# Nanobody side chains against a Paenibacillus cupin protein

The surface covered here is mixed: one side is helical, with acidic and greasy residues close together, and the other is strand and loop, with a more hydrophobic character. It belongs to a cupin domain-containing protein from Paenibacillus, and the binder is a nanobody. Structures and outcomes alike are computed: "better" and "worse" below come from predicted interfaces, not from measured affinities.

Target: MTSHQTVPNERIVILNRYAEREWITVFPGEDVSIRVKGEDVNGEYTFLDLVEGPGKGTFIHYHEESDEIIHIIEGVAHIHLNGKEFDAVAGDIIVIPRGVAHGFINLTDSRLCMSIMYTPSGLENMFSDVIGKSKEEVVELVTTKYKTFIVGPLNNN

Starting nanobody: QVQLQESGGGLVQAGGSLRLSCAASGTILGKYVVGWYRQAPGKQREWVAGIFRSGRTAYADFVKGRFTISRDNAKNTVFLQMNSLKPEDTAVYYCNRIWVSSDDKPVPWGKGTQVTVSS

A model of the two together, with the target as the first chain:
């Protein structure tokens, strides 16, 4: 074994059953279920499900330290990505490299369900950290701890 | 309506300094989280620095140690002191309130102030 390589941690088999998902409400109309915790995979990635009610979504923002992969499971996401806008529908996958500005919003009357992977992990902890905090505390927390920078509103209407 | 006016940009040699100002009308900047942003041609707008309602400050990793954000509430003005400027700092600089909820009214971006750093 060479001194120039990290020894991989022993990998565990993970089965997270869809029907047994545990949900947290992060903000009204926004629910998250952590499917794979980064701590269980040596920090290499995390996997979560997100449900957005009608009218719910994000600001335009970017994550400095993690890539984001979005898989649309149900509904329609109105996506802002790298200065362009488009709709993403069930079955679509969106790969967002770290540092790239993006956002999404549910402009429909039905729920939007998506699966999100971040790699490397860490951002999954943001969802629980923001619960119960004031709006200003949330912005400070995501900016300083999670290197997530808000750069504009998503919906100007 | 809220209006933001950036000033203090210009042409400066590498290693030089500039002080940017962000003056606001129609809002009280001290009630909000305020950020400085920059945008170079062909690139997305990126966050540079922020000052929170508590008075705490934060900086993007690429500018930390060279720039200082500050606020004068009596003048309703936020500043960005930029020292040790590098050619890669060349951009149009903007200020804005940082959105904290979907209920916040949109604040139009100002025209910005051009910073050009020559080598």
């Amino acid at each position: 074994m060479t001194s120039h390589q990290t020894v991989p941690n022993e990998r565990i088999v993970i089965l997270n059953r869809y029907a047994e998902r545990e949900w947290i409400t992060v903000f009204p109309g926004e629910d998250v279920s952590i499917r794979v915790k980064g701590e269980d995979v040596n920090g290499e990635y995390t996997f979560l499900d997100l449900v957005e009610g009608p009218g719910k979504g994000t600001f335009i923002h970017y994550h400095e330290e993690s890539d984001e992969i979005i898989h649309i499971i149900e509904g329609v996401a109105h996506i802002h990505l790298n200065g362009k806008e488009f709709d993403a529908v069930a079955g679509d996958i969106i790969v967002i490299p770290r540092g790239v500005a993006h956002g999404f919003i549910n402009l429909t009357d039905s729920r939007l369900c998506m699966s999100i992977m971040y790699t490397p992990s860490g951002l999954e902890n943001m969802f629980s950290d923001v619960i119960g905090k004031s709006k200003e505390e949330v912005v400070e927390l995501v900016t300083t701890k999670y290197k997530t920078f808000i750069v504009g509103p998503l919906n100007n209407n | 309506q809220v209006q933001l006016q950036e000033s203090g940009g210009g042409l400066v040699q590498a290693g030089g300094s500039l002080r940017l100002s962000c003056a606001a009308s129609g809002t009280i900047l001290g009630k909000y989280v305020v950020g400085w942003y920059r945008q170079a041609p062909g690139k997305q707008r990126e966050w540079v620095a922020g000052i929170f309602r508590s008075g705490r400050t934060a900086y993007a990793d690429f500018v930390k140690g060279r720039f200082t954000i500050s606020r004068d509430n009596a003048k309703n003005t936020v500043f960005l002191q930029m020292n040790s400027l590098k050619p890669e700092d060349t951009a149009v600089y903007y200020c804005n309130r940082i959105w904290v909820s979907s209920d916040d009214k949109p604040v139009p971006w100002g025209k910005g102030t051009q910073v050009t750093v020559s080598s």

Residues are numbered sequentially along each chain, so the nanobody numbers are not from an antibody scheme.

## The starting interface

In the starting model, the binder's CDR2 and CDR3 do much of the work. Phe52 lies against the target's Val139, Glu140, Thr143 and Thr144, while Arg56 forms a salt bridge with the target's Glu140. In CDR3, Val100 sits on the target's Lys135 and Val139, and Trp99 covers Phe59, Gly152 and Pro153. The framework helps too: Gln44 hydrogen-bonds to the target's backbone at Gly99 and Ala101, and Trp47 packs on Thr143 and Phe149.

## The CDR3 tryptophan

The first design carries one substitution, Trp99 to Tyr. With it, the binder is expected to bind far less tightly, so the starting design remains the current lead. Trp99 had covered the target's Phe59, Gly152 and Pro153; the model can't place Tyr99 with confidence. Tyrosine is still aromatic but smaller and more polar, which may leave this patch poorly covered.

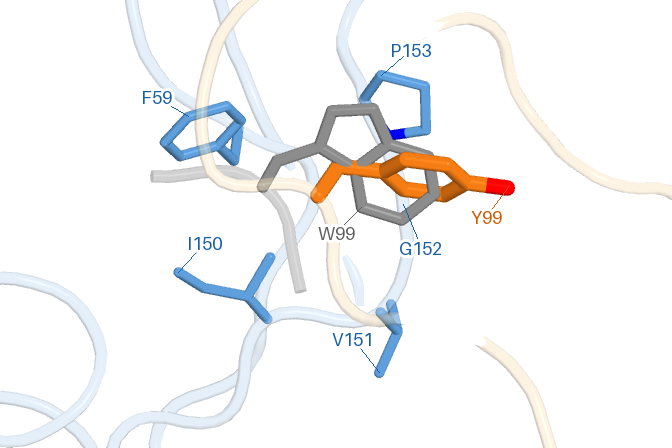
Close-up of Trp99 to Tyr, with the old side chain gray, the new one orange, and the target's Phe59, Ile150, Val151, Gly152 and Pro153 blue. In every panel, a dashed line is a polar contact in that particular model; only those that persist from model to model count as bonds in the text.

## CDR2 and CDR3 along the helical side

The next design pairs Arg56 to Lys in CDR2 with Ser102 to Asp in CDR3. For this variant, the predicted binding affinity improves, and it becomes the current lead. Lys56 gives up the salt bridge to the target's Glu140 and only grazes it. Asp102, though, forms a salt bridge with the target's Lys135, where Ser102 had made slight contact with Phe59. Neighboring Ser101 loses its own contacts with Lys135. The new pairing of opposite charges may help, but the two substitutions aren't separated.

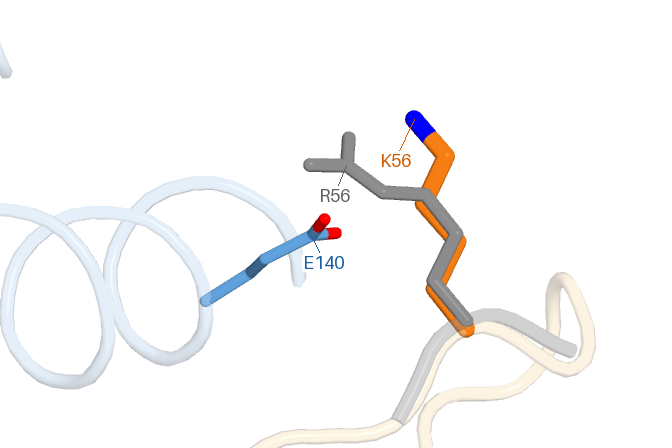
Close-up of Arg56 to Lys beside the target's Glu140.

Next come Ser54 to Lys and Val100 to His, together. The predicted interface is likely far worse than that of the current lead, which stays in place. Position 54 has no steady target contact before or after. Val100 had packed on the target's Glu136; His100 packs on Lys135 instead, and the binder's Lys56 now rests on Glu140. Histidine is bulkier and more polar than valine, which may suit this spot poorly, though Lys54 could share the blame.

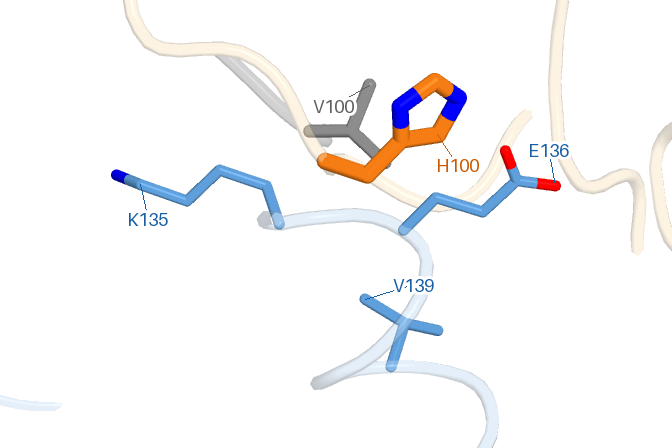
Close-up of Val100 to His, with the target's Lys135, Glu136 and Val139.

Another CDR2 design combines Phe52 to Met with Lys56 to Arg. I'd call the pair a clear loser for binding the target, as predicted, and the current lead is unchanged. Phe52 had packed on the target's Glu140 and Thr144, with Lys56 just reaching Glu140. Neither replacement gets a reliable position in the model. Losing the flat aromatic ring is a plausible cause, but the pair can't show which change matters more.

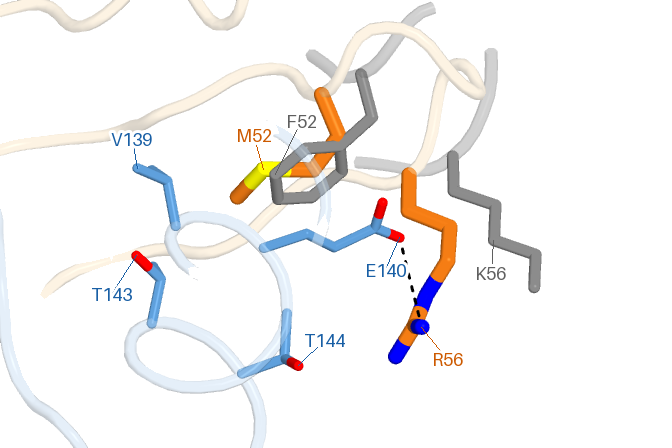
Close-up of Phe52 to Met and Lys56 to Arg, with the target's Val139, Glu140, Thr143 and Thr144.

## CDR2 and CDR3 around Glu136

The following design changes Ile28 to Thr in CDR1 and Arg53 to Ser in CDR2. Our model suggests that the pair enhances recognition of the target, and it becomes the current lead. Position 28 has no steady contact either way. Arg53 had packed on the target's Glu136 and formed a salt bridge with it; Ser53 merely grazes it. Meanwhile the binder's Phe52 gains contact with the target's Val139. Losing a salt bridge would normally look like a cost, so the contacts don't really explain this gain.

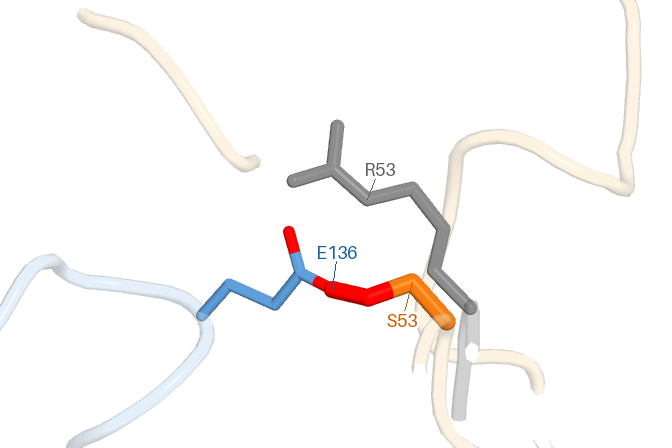
Close-up of Arg53 to Ser beside the target's Glu136.

Then Phe52 to Ile is tried with Ser53 to Asp. With both, the binder is expected to bind far less tightly, and the current lead holds. The whole binder sits differently in this model. Phe52 had covered the target's Val139, Glu140, Thr143 and Thr144, whereas Ile52 lands on Phe149 and Val151. Asp53 has no steady contact. Isoleucine is greasy but smaller and not aromatic, so it may fail to hold the original arrangement; Asp53 can't be ruled out as a cause.

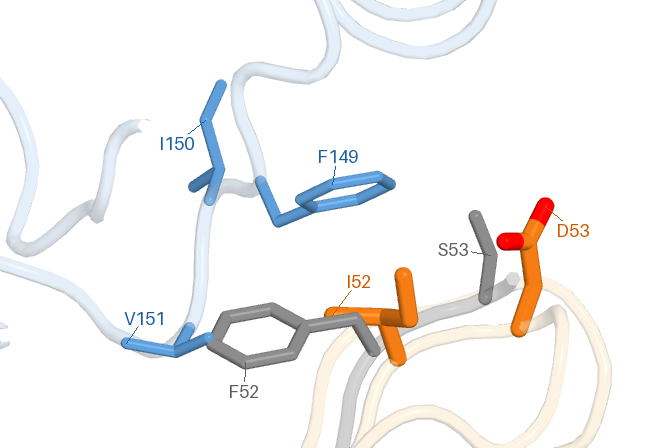
Close-up of Phe52 to Ile and Ser53 to Asp, with the old binder laid onto the new pose and the target's Phe149, Ile150 and Val151 shown.

A further design joins Ser53 to Arg with Val100 to Ile. For this variant, the predicted binding affinity declines, so the current lead stays. Arg53 again packs on the target's Glu136 and forms a salt bridge with it, and Ile100 still packs on that same glutamate, as Val100 did. On paper nothing is lost, so the listed contacts don't account for the decline. At least in this pairing, an extra salt bridge isn't enough.

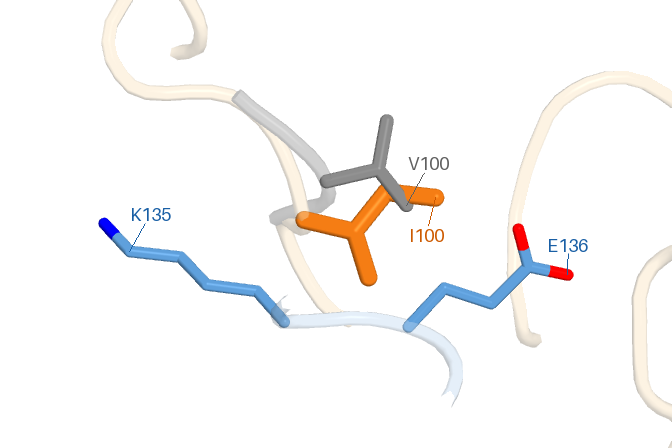
Close-up of Val100 to Ile, with the target's Lys135 and Glu136.

Now a single CDR3 substitution, Ser101 to Asp. The predicted interface is likely about equal to that of the current lead, which is kept. Both side chains make only slight contact with the target's Lys135. The negative charge is a sensible match for lysine, but with so little contact it may have little to act on.

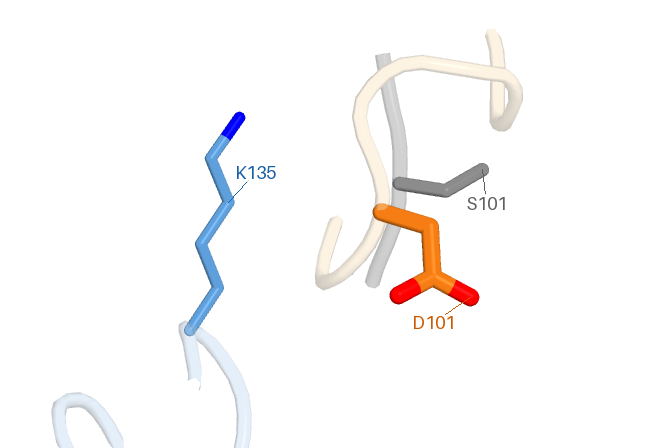
Close-up of Ser101 to Asp beside the target's Lys135.

## CDR1 and the same helix

The next substitution is in CDR1: Val33 to His. I'd call it a winner for binding the target, as predicted, and it becomes the current lead. Val33 had only brushed the target's Glu136 and Val139. His33 packs on both, and its side chain hydrogen-bonds to the backbone of Glu136. Elsewhere, the binder's Trp99 now also reaches the target's Ile150 and Val151, while Asp102 loses its salt bridge with Lys135. This is a lone change, so the gain belongs to it; histidine's ability to hydrogen-bond, which valine's side chain lacks, is a likely reason.

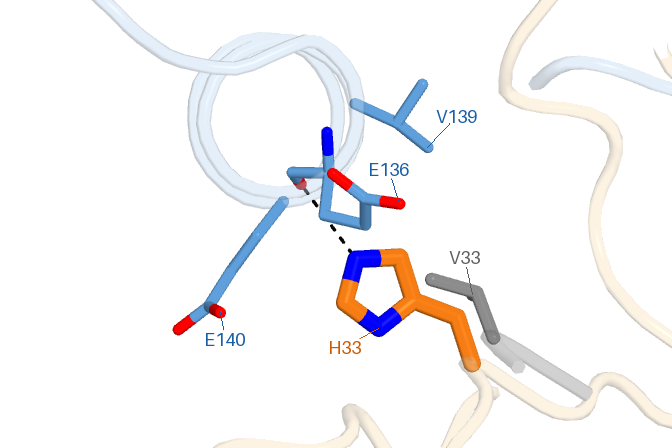
Close-up of Val33 to His, with the target's Glu136, Val139 and Glu140.

## CDR2 and CDR3 revisited

With His33 in place, Phe52 to His and Lys56 to Arg are tried together. Our model suggests that the pair hinders recognition of the target, and the current lead remains. The binder shifts to a different pose. Phe52 had packed on the target's Glu140, Thr143 and Thr144; His52 hydrogen-bonds to Thr143 and packs on Phe149 and Ile150. Lys56 had rested on Glu140, while Arg56 forms a salt bridge with Glu64. These are respectable contacts, but the more polar ring may not replace phenylalanine's greasy one.

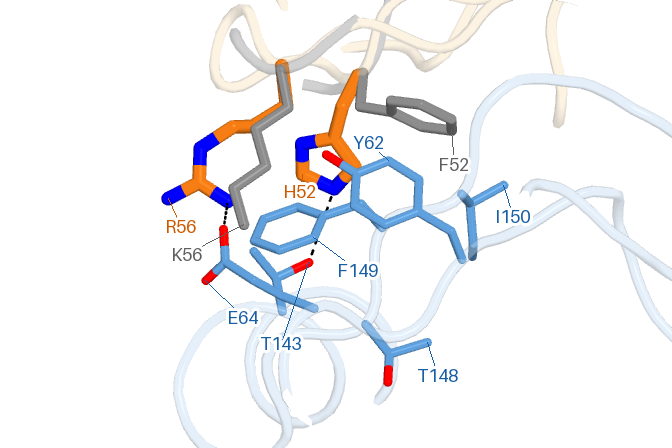
Close-up of Phe52 to His and Lys56 to Arg, with the old binder laid onto the new pose and the target's Tyr62, Glu64, Thr143, Thr148, Phe149 and Ile150 shown.

Another design takes Ser54 to His and Trp99 to Glu. With these, the binder is expected to bind far less tightly, so the current lead is kept. His54 retains Ser54's hydrogen bond to the target's Glu140. Trp99 had spread over Phe59, Ile150, Val151, Gly152 and Pro153, but Glu99 just grazes Phe59 and Lys135. The binder's His33 also loses its hold on Glu136. New polar contacts appear, including a salt bridge from Lys56 to Glu140. A charged side chain is a poor match for a largely hydrophobic patch, which probably contributes.

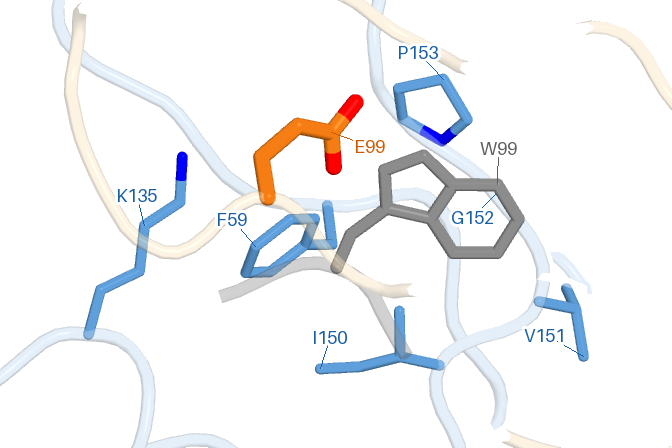
Close-up of Trp99 to Glu, with the target's Phe59, Lys135, Ile150, Val151, Gly152 and Pro153.

At the end of CDR2, Ala58 to Asn is paired with Tyr59 to Phe. For this variant, the predicted binding affinity drops sharply, leaving the current lead as it was. Ala58 had lightly touched the target's Thr143 and Thr144, and Tyr59 had done the same with Lys147 and Phe149. The model gives no trustworthy position for either new residue. Contacts this light don't explain so large a drop.

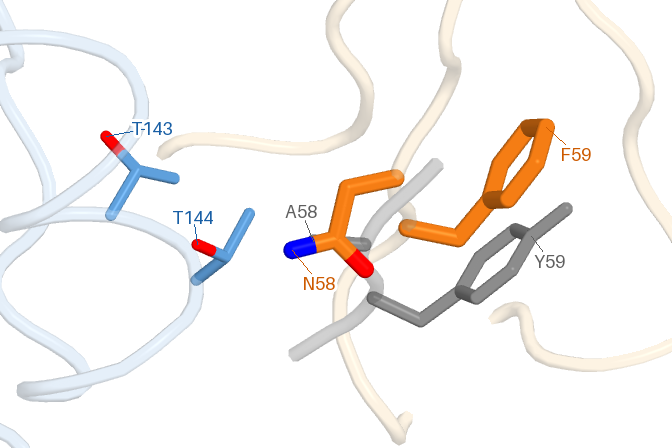
Close-up of Ala58 to Asn and Tyr59 to Phe, with the target's Thr143 and Thr144.

Next, Phe52 to Leu is combined with Val100 to Ala. The predicted interface is likely far worse than that of the current lead, which stands. Phe52 had packed on the target's Glu140, Thr143 and Thr144, and Val100 on Lys135, Glu136 and Val139. Neither replacement can be placed reliably. Both are smaller, so lost hydrophobic coverage is a reasonable guess, with no way to divide the blame.

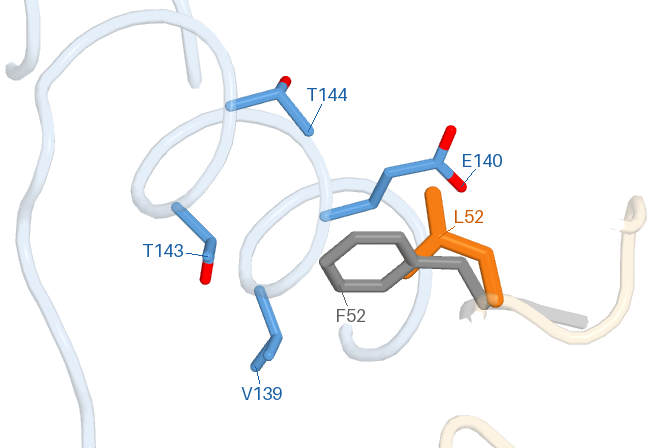
Close-up of Phe52 to Leu, with the variant laid onto the earlier design's pose and the target's Val139, Glu140, Thr143 and Thr144 shown.

Val100 to Leu comes alone. I'd call it a heavy loser for binding the target, as predicted, and the current lead is unchanged. Leu100 keeps the target's Glu136 and Val139 but loses Lys135, and the binder's Trp99 loses Val151. Leucine is larger than valine, and the extra bulk may disturb a close fit.

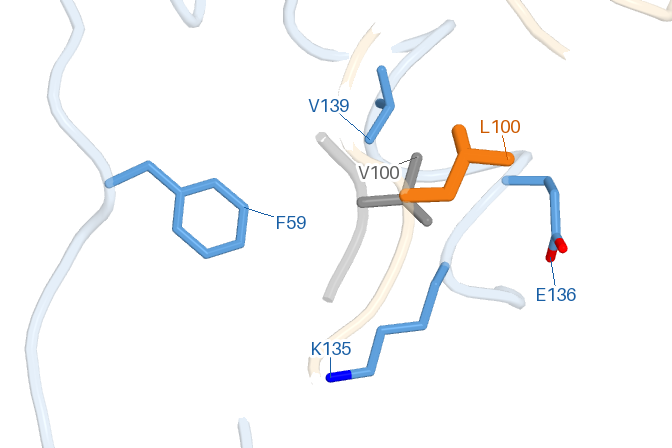
Close-up of Val100 to Leu, with the target's Phe59, Lys135, Glu136 and Val139.

Ser101 to Asp returns, this time with His33 present. Our model suggests that it makes almost no difference to recognition of the target, so the current lead stays. Ser101 already packs on the target's Lys135; Asp101 does too, and adds a salt bridge. That opposite-charge contact looks favorable, yet it brings no clear predicted gain.

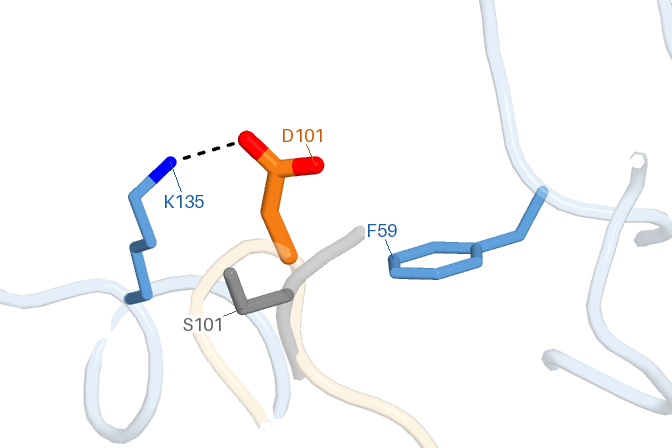
Close-up of Ser101 to Asp, with the target's Phe59 and Lys135.

Ser54 to Phe and Tyr59 to Arg form another CDR2 pair. With them, the binder is expected to bind far less tightly, and the current lead is retained. Ser54 had hydrogen-bonded to the target's Glu140, while Tyr59 lightly touched Lys147 and Phe149. Neither new side chain has a dependable position. Phenylalanine's side chain can't replace serine's hydrogen bond, which may be part of the problem, but Arg59 is a suspect too.

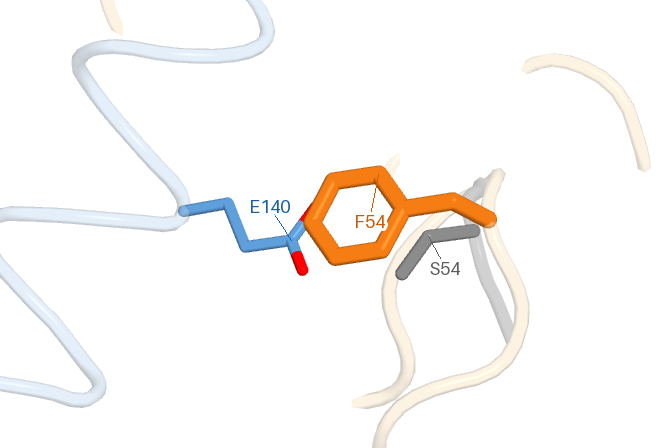
Close-up of Ser54 to Phe, with the variant laid onto the earlier design's pose and the target's Glu140 shown.

Val100 to Met is again a single substitution. For this variant, the predicted binding affinity declines, and the current lead is kept. Met100 still packs on the target's Glu136 and Val139 but loses Lys135, and the binder's Pro106 loses Pro153. Methionine is longer and more flexible than valine, so it may fill this spot less neatly.

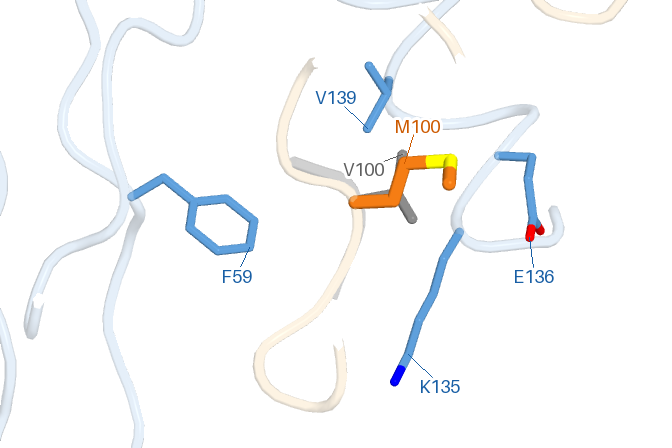
Close-up of Val100 to Met, with the target's Phe59, Lys135, Glu136 and Val139.

## The finished interface

The overall best is the design with Thr28, His33, Ser53, Lys56 and Asp102, predicted to be far better than the start.

Final nanobody: QVQLQESGGGLVQAGGSLRLSCAASGTTLGKYHVGWYRQAPGKQREWVAGIFSSGKTAYADFVKGRFTISRDNAKNTVFLQMNSLKPEDTAVYYCNRIWVSDDDKPVPWGKGTQVTVSS

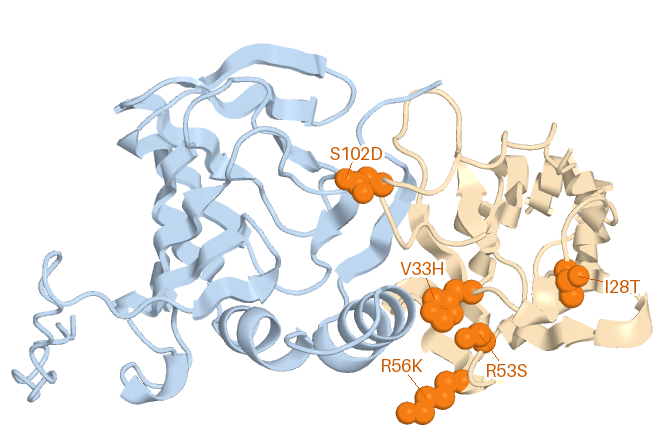
The whole final complex, with the target pale blue, the binder pale orange, and side chains that differ from the start shown as orange spheres.

## What this target wants from a binder

The predictions favor a large, greasy aromatic at binder position 99, over the target's Phe59, Ile150, Val151, Gly152 and Pro153. Tryptophan does this; tyrosine alone fails, and glutamate fails in a pair. Position 100 favors valine's compact shape against Lys135, Glu136 and Val139. Leucine and methionine lose on their own, while histidine, isoleucine and alanine lose in pairs, so being hydrophobic isn't enough.

Position 52 appears to want phenylalanine against Glu140, Thr143 and Thr144. Methionine, isoleucine, histidine and leucine all lose there, though always alongside another substitution. Position 33 has the clearest polar lesson: histidine, tested alone, beats valine by engaging Glu136.

Charge deserves more caution. Serine at 53 and lysine at 56 are in the best design, but their benefits were never isolated. Asp102 arrived in a favorable pair, yet its salt bridge is absent from the final model. At 101, serine and aspartate are nearly interchangeable. Small, polar Ser54 seems worth keeping, as do Ala58 and Tyr59, though those tests were all paired. Framework residues Gln44 and Trp47 hold contacts throughout but were never varied. The main things to avoid are trading away the hydrophobic fit at 52, 99 and 100, and assuming that one more salt bridge will pay for it.